A binder for this site has to cover nonpolar side chains that lie among arginines and other polar groups, without burying those groups unpartnered. The target is a DUF6950 domain-containing protein from Caulobacterales, possibly a single domain of it, and the site spans its N-terminal helix and the neighbouring strands and loops. Every structure and outcome described here is a computational prediction, and none has been measured.

Target sequence: MHPMSIRIAAARAAQARFRGQPLVWGTTDCVRILAFTMRHMRRPLSLAKAGSYRSPAGALKALRRDGHESLVAALDARGLPRITPARAAPADVLAMPGDGGLEALWIVLGNGRALGYHEDSDACCNIEVNYAAALGAWSTWVG

The starting design is a 63-residue minibinder: DELTEKKIAEFRKELEELEKKSGEDWGEVEKIVSKYFFEFLDNPKGFNILLKELEEFFKRVSK

The binder meets the target with its second and third helices. From the second, V29, V33, F37, F38 and L41 cover a surface running from target M4 and I8 to L109 and R113. In the loop that follows, D42 hydrogen-bonds to target Q15 and forms a salt bridge with R19. From the third, F47, L51, E55 and F58 follow the target's helix back toward its N-terminus. Edits always name binder residues, and each variant is compared with the parent sequence, the best design up to that point.

The first variant combines K35S, F47Q and L51Q. Binder K35 has no steady contact, while F47 rests against target I8, A9 and R12, and L51 against S5 and I8. The variant ranks far worse. Binder S35 grazes target N111, Q47 keeps only R12, and Q51 hydrogen-bonds to the backbone of S5. Binder N48 gains a hydrogen bond to target R12, but V33 and F37 lose some packing. Both glutamines give up target I8, so the new polar contacts probably fail to repay the lost nonpolar cover, though no single edit can be blamed.

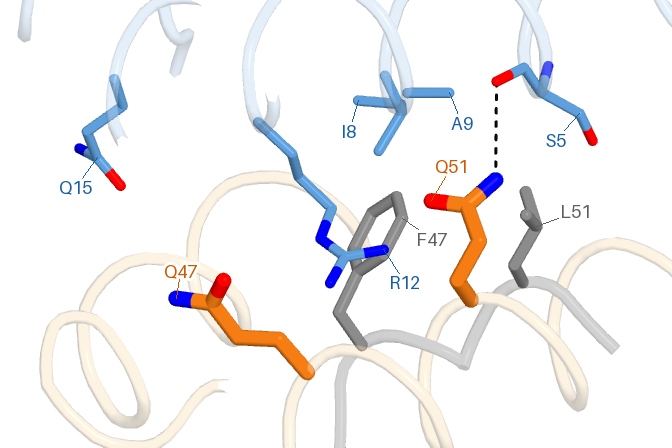
Binder edits L51Q and F47Q beside target S5, I8, A9, R12 and Q15, with old side chains in gray, new ones in orange and target residues in blue. Only one of the repeated predictions is pictured each time, with dashes for its possible hydrogen bonds; the text follows the consensus of the predictions, so the two can differ.

F47W and F58Q come next, changing the ring over target I8, A9 and R12 and the ring against target H2 and M4. By the model, this pair is much less likely to bind. Binder W47 keeps the same partners, whereas Q58 leaves M4, stays on H2 and hydrogen-bonds to S5. Meanwhile binder E55 loses its hold on target M1, H2 and S5. Glutamine may be competing with E55 for the serine, or the larger indole may shift the helix.

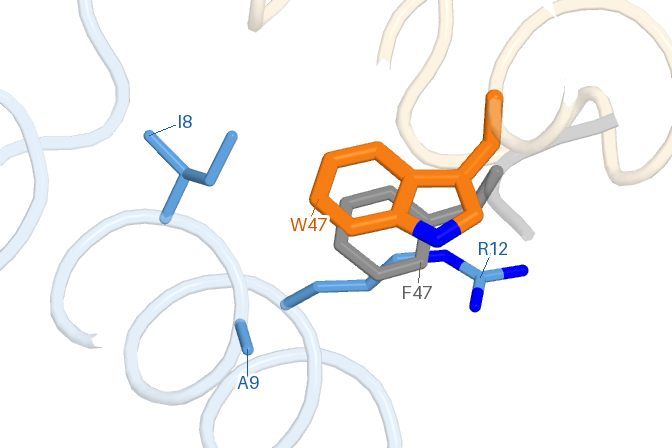
Binder edit F47W with target I8, A9 and R12.

F38Y adds a hydroxyl to a second-helix ring that lies on target L109 and R113. The ranking is essentially unchanged, and the parent sequence stays. The tyrosine keeps both partners, reaches target N111 and hydrogen-bonds to N126. A hydrogen bond near solvent often just replaces one to water, which may be why this one brings no clear gain.

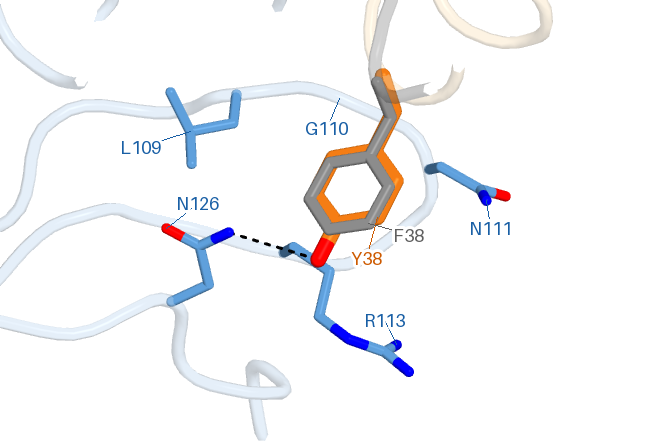
Binder edit F38Y with target L109, G110, N111, R113 and N126.

Another variant joins F38Y, at the ring on target L109 and R113, to E24V and E28D. These two glutamates, in a binder loop and early in the second helix, have no steady target contact. The combination ranks higher and becomes the parent sequence. Binder Y38 again bonds to target N126 and now touches G110 as well, while V24 and D28 stay off the target. Since tyrosine alone made little difference, the other edits may act through the binder's own shape or charge, but the contacts do not explain the gain.

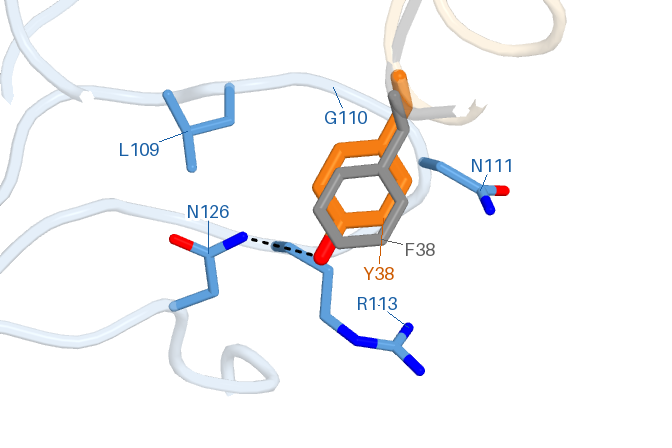
Binder edit F38Y, from the variant that also has E24V and E28D, with target L109, G110, N111, R113 and N126.

F58L shrinks the third-helix side chain that sits against target H2 and M4. It ranks level with the parent sequence and is not adopted. Leucine retains H2 but lets go of M4, which binder E30 now touches in place of target A89, and binder S34 gains a backbone hydrogen bond with target N111. An aromatic ring appears dispensable at this edge, at least when the replacement is nonpolar.

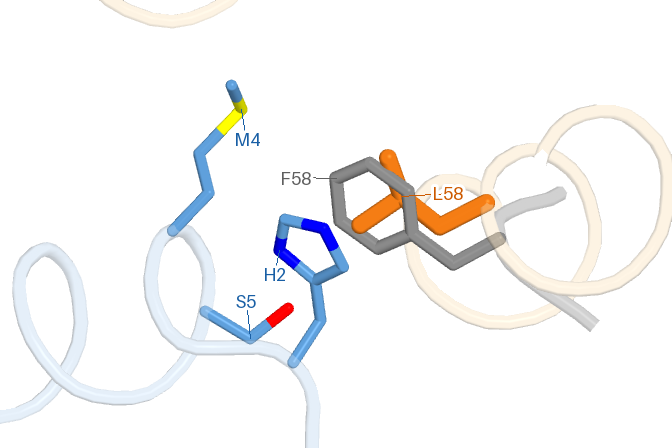
Binder edit F58L with target H2, M4 and S5.

L41M alters the end of the second helix, where leucine meets target R12, Q15 and L109. The model finds this variant more likely to bind, and M41 is carried forward. Methionine has the same partners, so any advantage is probably one of fit. Its longer, unbranched chain may settle more closely between L109 and the aliphatic stems of the arginine and glutamine.

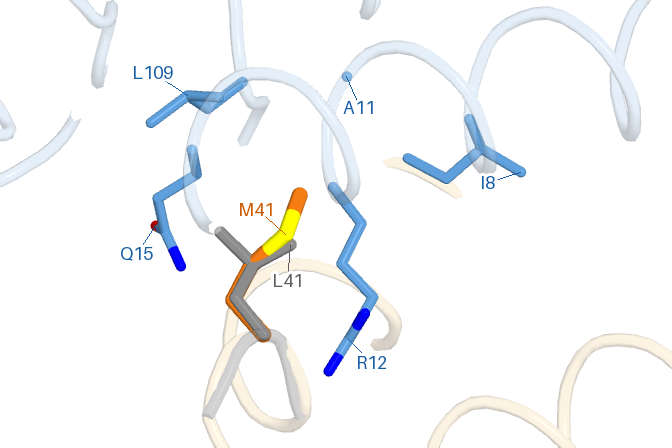
Binder edit L41M with target I8, A11, R12, Q15 and L109.

Y38A is paired with F47Y. Binder Y38 spans target L109, G110, N111 and R113 and bonds to N126, while F47 covers I8, A9 and R12. The result ranks far lower. Alanine touches only G110 and N111, and Y47 hydrogen-bonds to the backbone of I8 but leaves A9. Removing a broad ring from the target's strands is a plausible cause, although the hydroxyl at binder position 47 may share the cost.

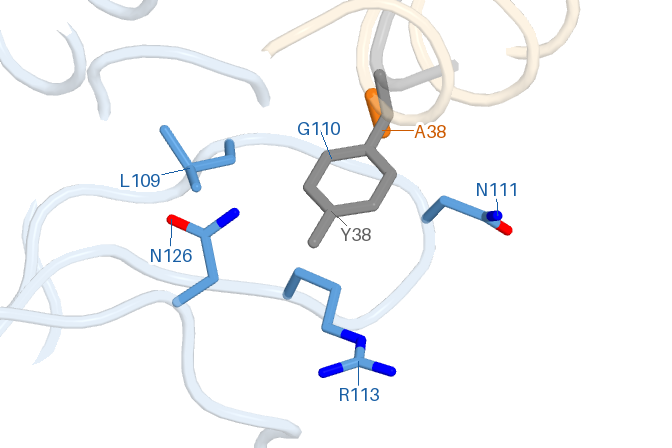
Binder edit Y38A with target L109, G110, N111, R113 and N126.

With M41I, a β-branched residue takes over from the methionine on target R12, Q15 and L109. This ranks worse. Isoleucine contacts those same residues, though binder Y38 slips off target G110. Like leucine, it is branched and has less reach than methionine, which suggests that shape matters here beyond simple hydrophobicity.

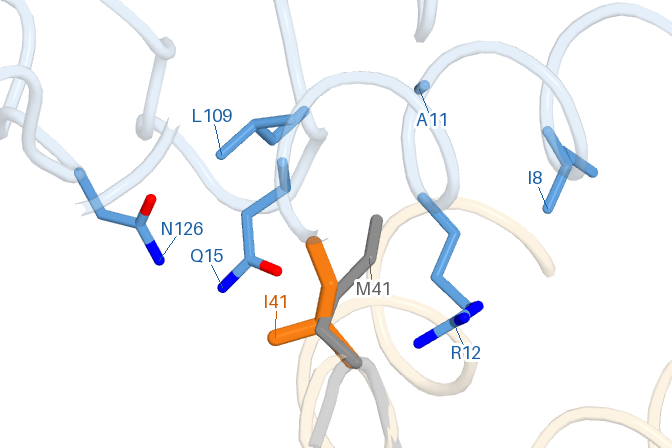
Binder edit M41I with target I8, A11, R12, Q15, L109 and N126.

P44D and L51V both fall in the third helix, where P44 touches target R12 and L51 now touches S5. Together they leave the binder less likely to bind, by the model. Binder D44 forms a salt bridge with R12, but V51 only brushes S5 and I8, and Y38 again loses target G110. The salt bridge is not enough to improve the pair. Valine's short reach and weaker helix preference, or the loss of a rigid proline, could account for the drop.

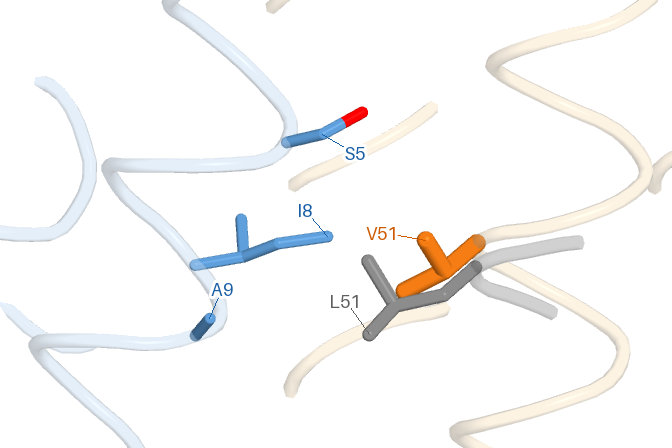
Binder edit L51V with target S5, I8 and A9.

S34D puts a charge in the middle of the second helix, where serine lies against target P90. The predicted likelihood of binding hardly moves, so S34 stays. Aspartate touches target G110 instead and hydrogen-bonds to the backbone of N111. This looks like an even trade, with either small polar residue able to fit beside the target's loop.

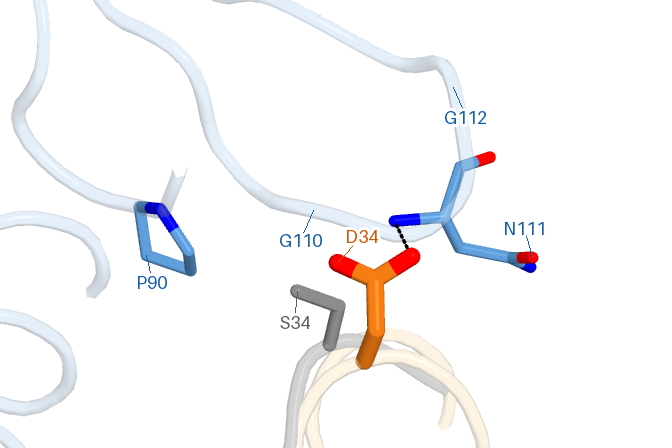
Binder edit S34D with target P90, G110, N111 and G112.

F37M and Y38L replace adjacent rings. In the parent sequence, F37 touches target I8, and Y38 covers L109 through N111 and R113 while bonding to N126. The variant falls far lower in the ranking. Binder M37 reaches target I8, A11 and P90, but L38 gives up G110 and N126, and binder D42 loses its hydrogen bond to target Q15. More partners at position 37 do not rescue the design. Flat rings may seat this helix better than aliphatic chains do, though the two edits cannot be separated.

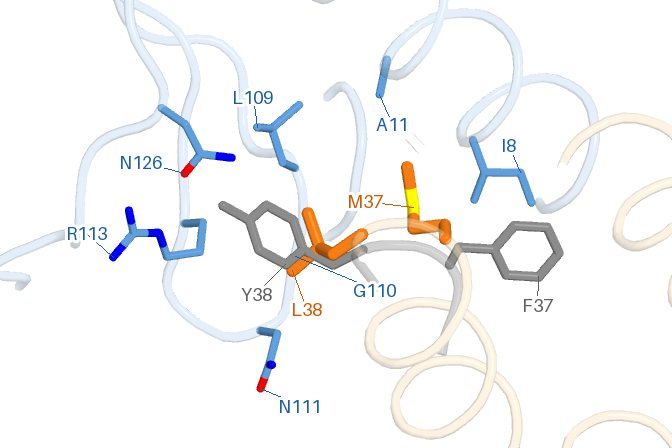
Binder edits Y38L and F37M with target I8, A11, L109, G110, N111, R113 and N126.

Y38F removes the hydroxyl that bonds to target N126, and E55D, made with it, shortens the glutamate that touches target M1 and hydrogen-bonds to S5 and the backbone of H2. This variant ranks much worse. Binder F38 stays on L109, N111 and R113 but loses G110 and N126, and D55 keeps only the bond to S5. Phenylalanine and tyrosine were about equal in the starting design, so suspicion falls on the shortened acid, although the hydroxyl may matter more in this background.

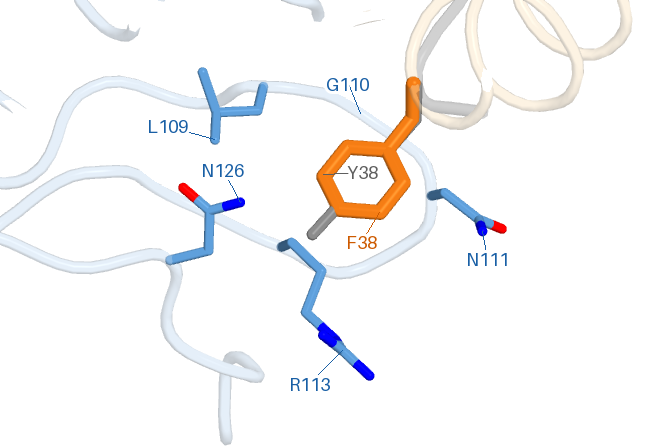
Binder edit Y38F with target L109, G110, N111, R113 and N126.

E55F, on its own, puts a ring in place of the glutamate that engages target M1, H2 and S5. It ranks lower than the parent sequence. Phenylalanine finds no steady target contact. The start of a helix tends to expose backbone NH groups and favor negative charge, so the likely loss is a carboxylate suited to capping the target's helix.

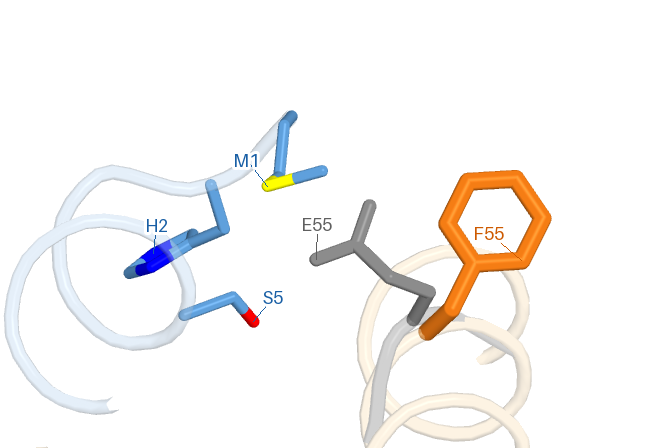
Binder edit E55F with target M1, H2 and S5.

M41A and E55D shorten side chains at opposite ends of the interface, one lying on target R12, Q15 and L109, the other on M1, H2 and S5. By the model, binding becomes far less likely. The complex is too uncertain for new contacts to be read. Weakening both ends at once may leave too little to fix the binder's orientation.

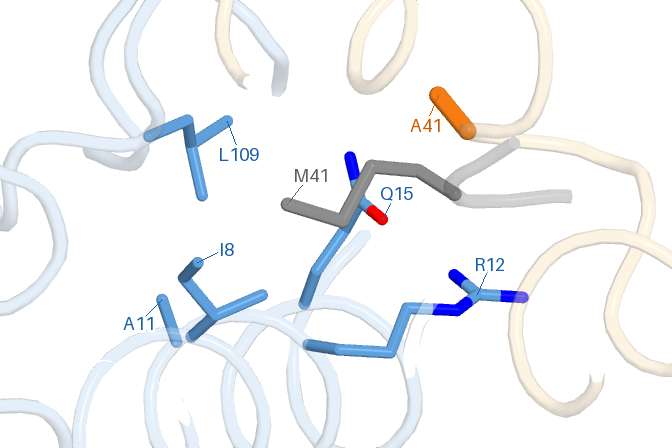
Binder edit M41A with target I8, A11, R12, Q15 and L109.

In the variant with E30L and F47Y, the old glutamate forms a salt bridge with target R7 and touches A89, and the old phenylalanine covers I8, A9 and R12. It ranks worse. Binder L30 lies against target M4 and A89 without the salt bridge. Binder Y47 bonds to the backbone of I8 but packs only against R12, and D42 loses its bond to target Q15. As in the earlier variant with Y47, the hydroxyl appears to gain a bond at the expense of packing, though the lost charge pair could also be responsible.

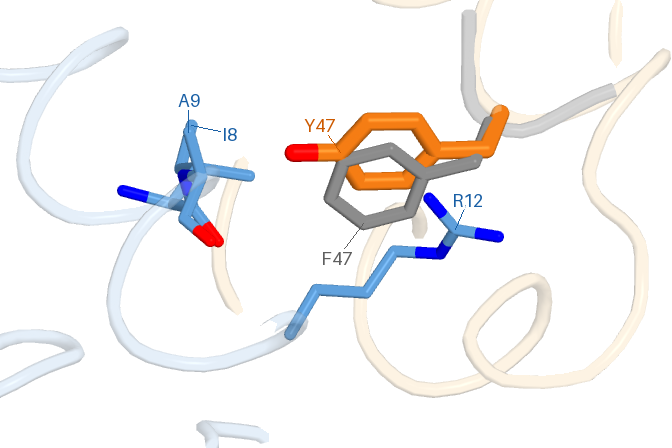
Binder edit F47Y with target I8, A9 and R12.

W26L and M41F change both ends of the second helix. Binder W26 only skims target H2 and M4, while M41 sits on R12, Q15 and L109. The pair ranks better, and both edits enter the parent sequence. Binder L26 settles on M4. Binder F41 keeps methionine's partners, extends to target I8 and A11, and makes a backbone hydrogen bond to R12, while binder S34 gains hydrogen bonds with the backbone of target N111. The ring seems to fill the space between the target's helix and L109 more completely, but this variant alone cannot divide the credit.

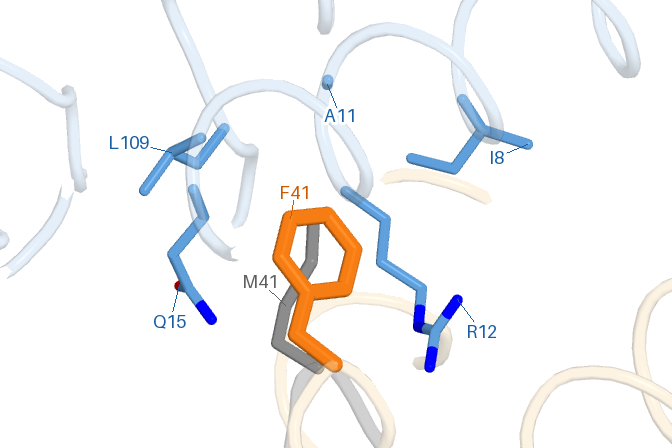
Binder edit M41F with target I8, A11, R12, Q15 and L109.

F41M keeps L26 and returns methionine to the position where phenylalanine spans target I8, A11, R12, Q15 and L109. The ranking drops a long way. Methionine holds only R12 and Q15. Binder D42 loses its bond to target Q15 and S34 loses a bond to N111, and new contacts from binder E30 and F37 do not make up for this. The comparison isolates F41 as important when L26 is present, probably because it both fills the hollow and positions its neighbours. The value of W26L itself remains unknown.

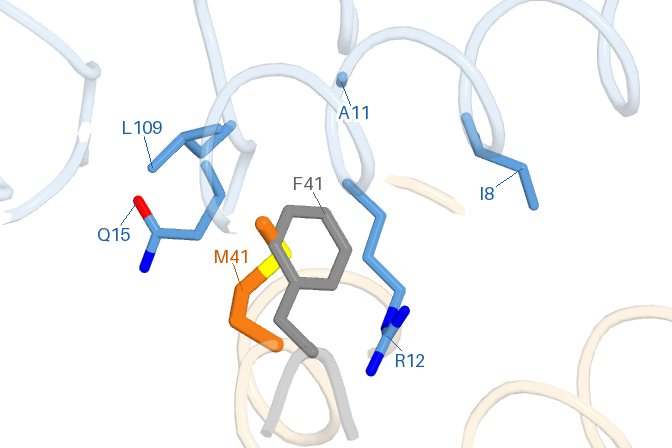
Binder edit F41M with target I8, A11, R12, Q15 and L109.

I49E places an acid at a third-helix position that has no steady contact with the target. It ranks about the same, and the parent sequence is kept. Glutamate makes no steady contact either, as expected for a position outside the interface.

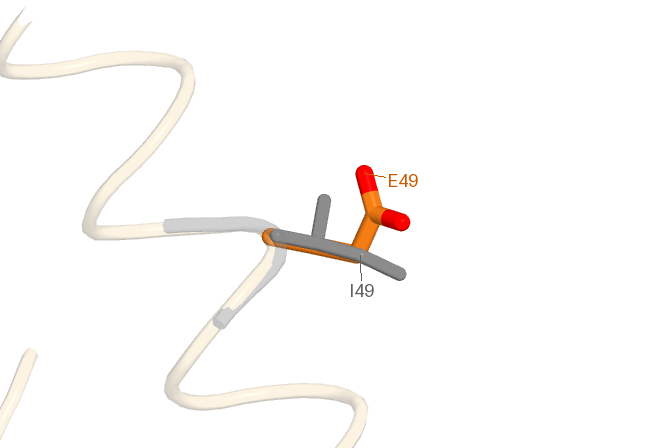
Binder edit I49E, with no target residue near enough to be drawn.

The best design overall carries E24V, W26L, E28D, F38Y and L41F. It ranks far higher than the starting design, and its interface is predicted with confidence.

Final sequence: DELTEKKIAEFRKELEELEKKSGVDLGDVEKIVSKYFYEFFDNPKGFNILLKELEEFFKRVSK

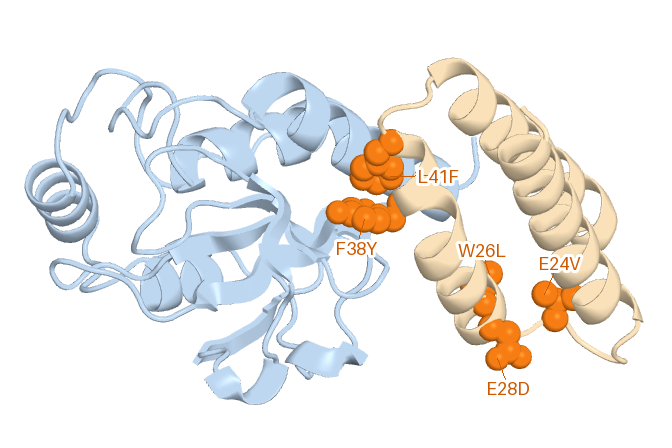
The whole final complex, with the target in pale blue, the binder in pale orange and the side chains that differ from the start as orange spheres.

The predictions favor a binder that lays nonpolar side chains along the target's N-terminal helix and fastens the edges with polar contacts. The clearest preference is at binder position 41, for a phenylalanine among target I8, A11, R12, Q15 and L109. Methionine is a weaker choice there, though it ranks above leucine and isoleucine. Position 55 favors a glutamate that reaches target S5 and the backbone of H2. Evidence from combined edits supports tyrosine or possibly phenylalanine at 38, over target L109 and R113, along with phenylalanine at 37 and 47 and leucine at 51. Binder L26, V29 and V33 cover target M4, and D42, never varied, pairs with Q15 and R19. There is room for aspartate at 34, glutamate at 49 and leucine at 58. The predictions argue against shrinking the central side chains, making the cover over target I8 polar, replacing E55, or giving up packing for an extra hydrogen bond or salt bridge.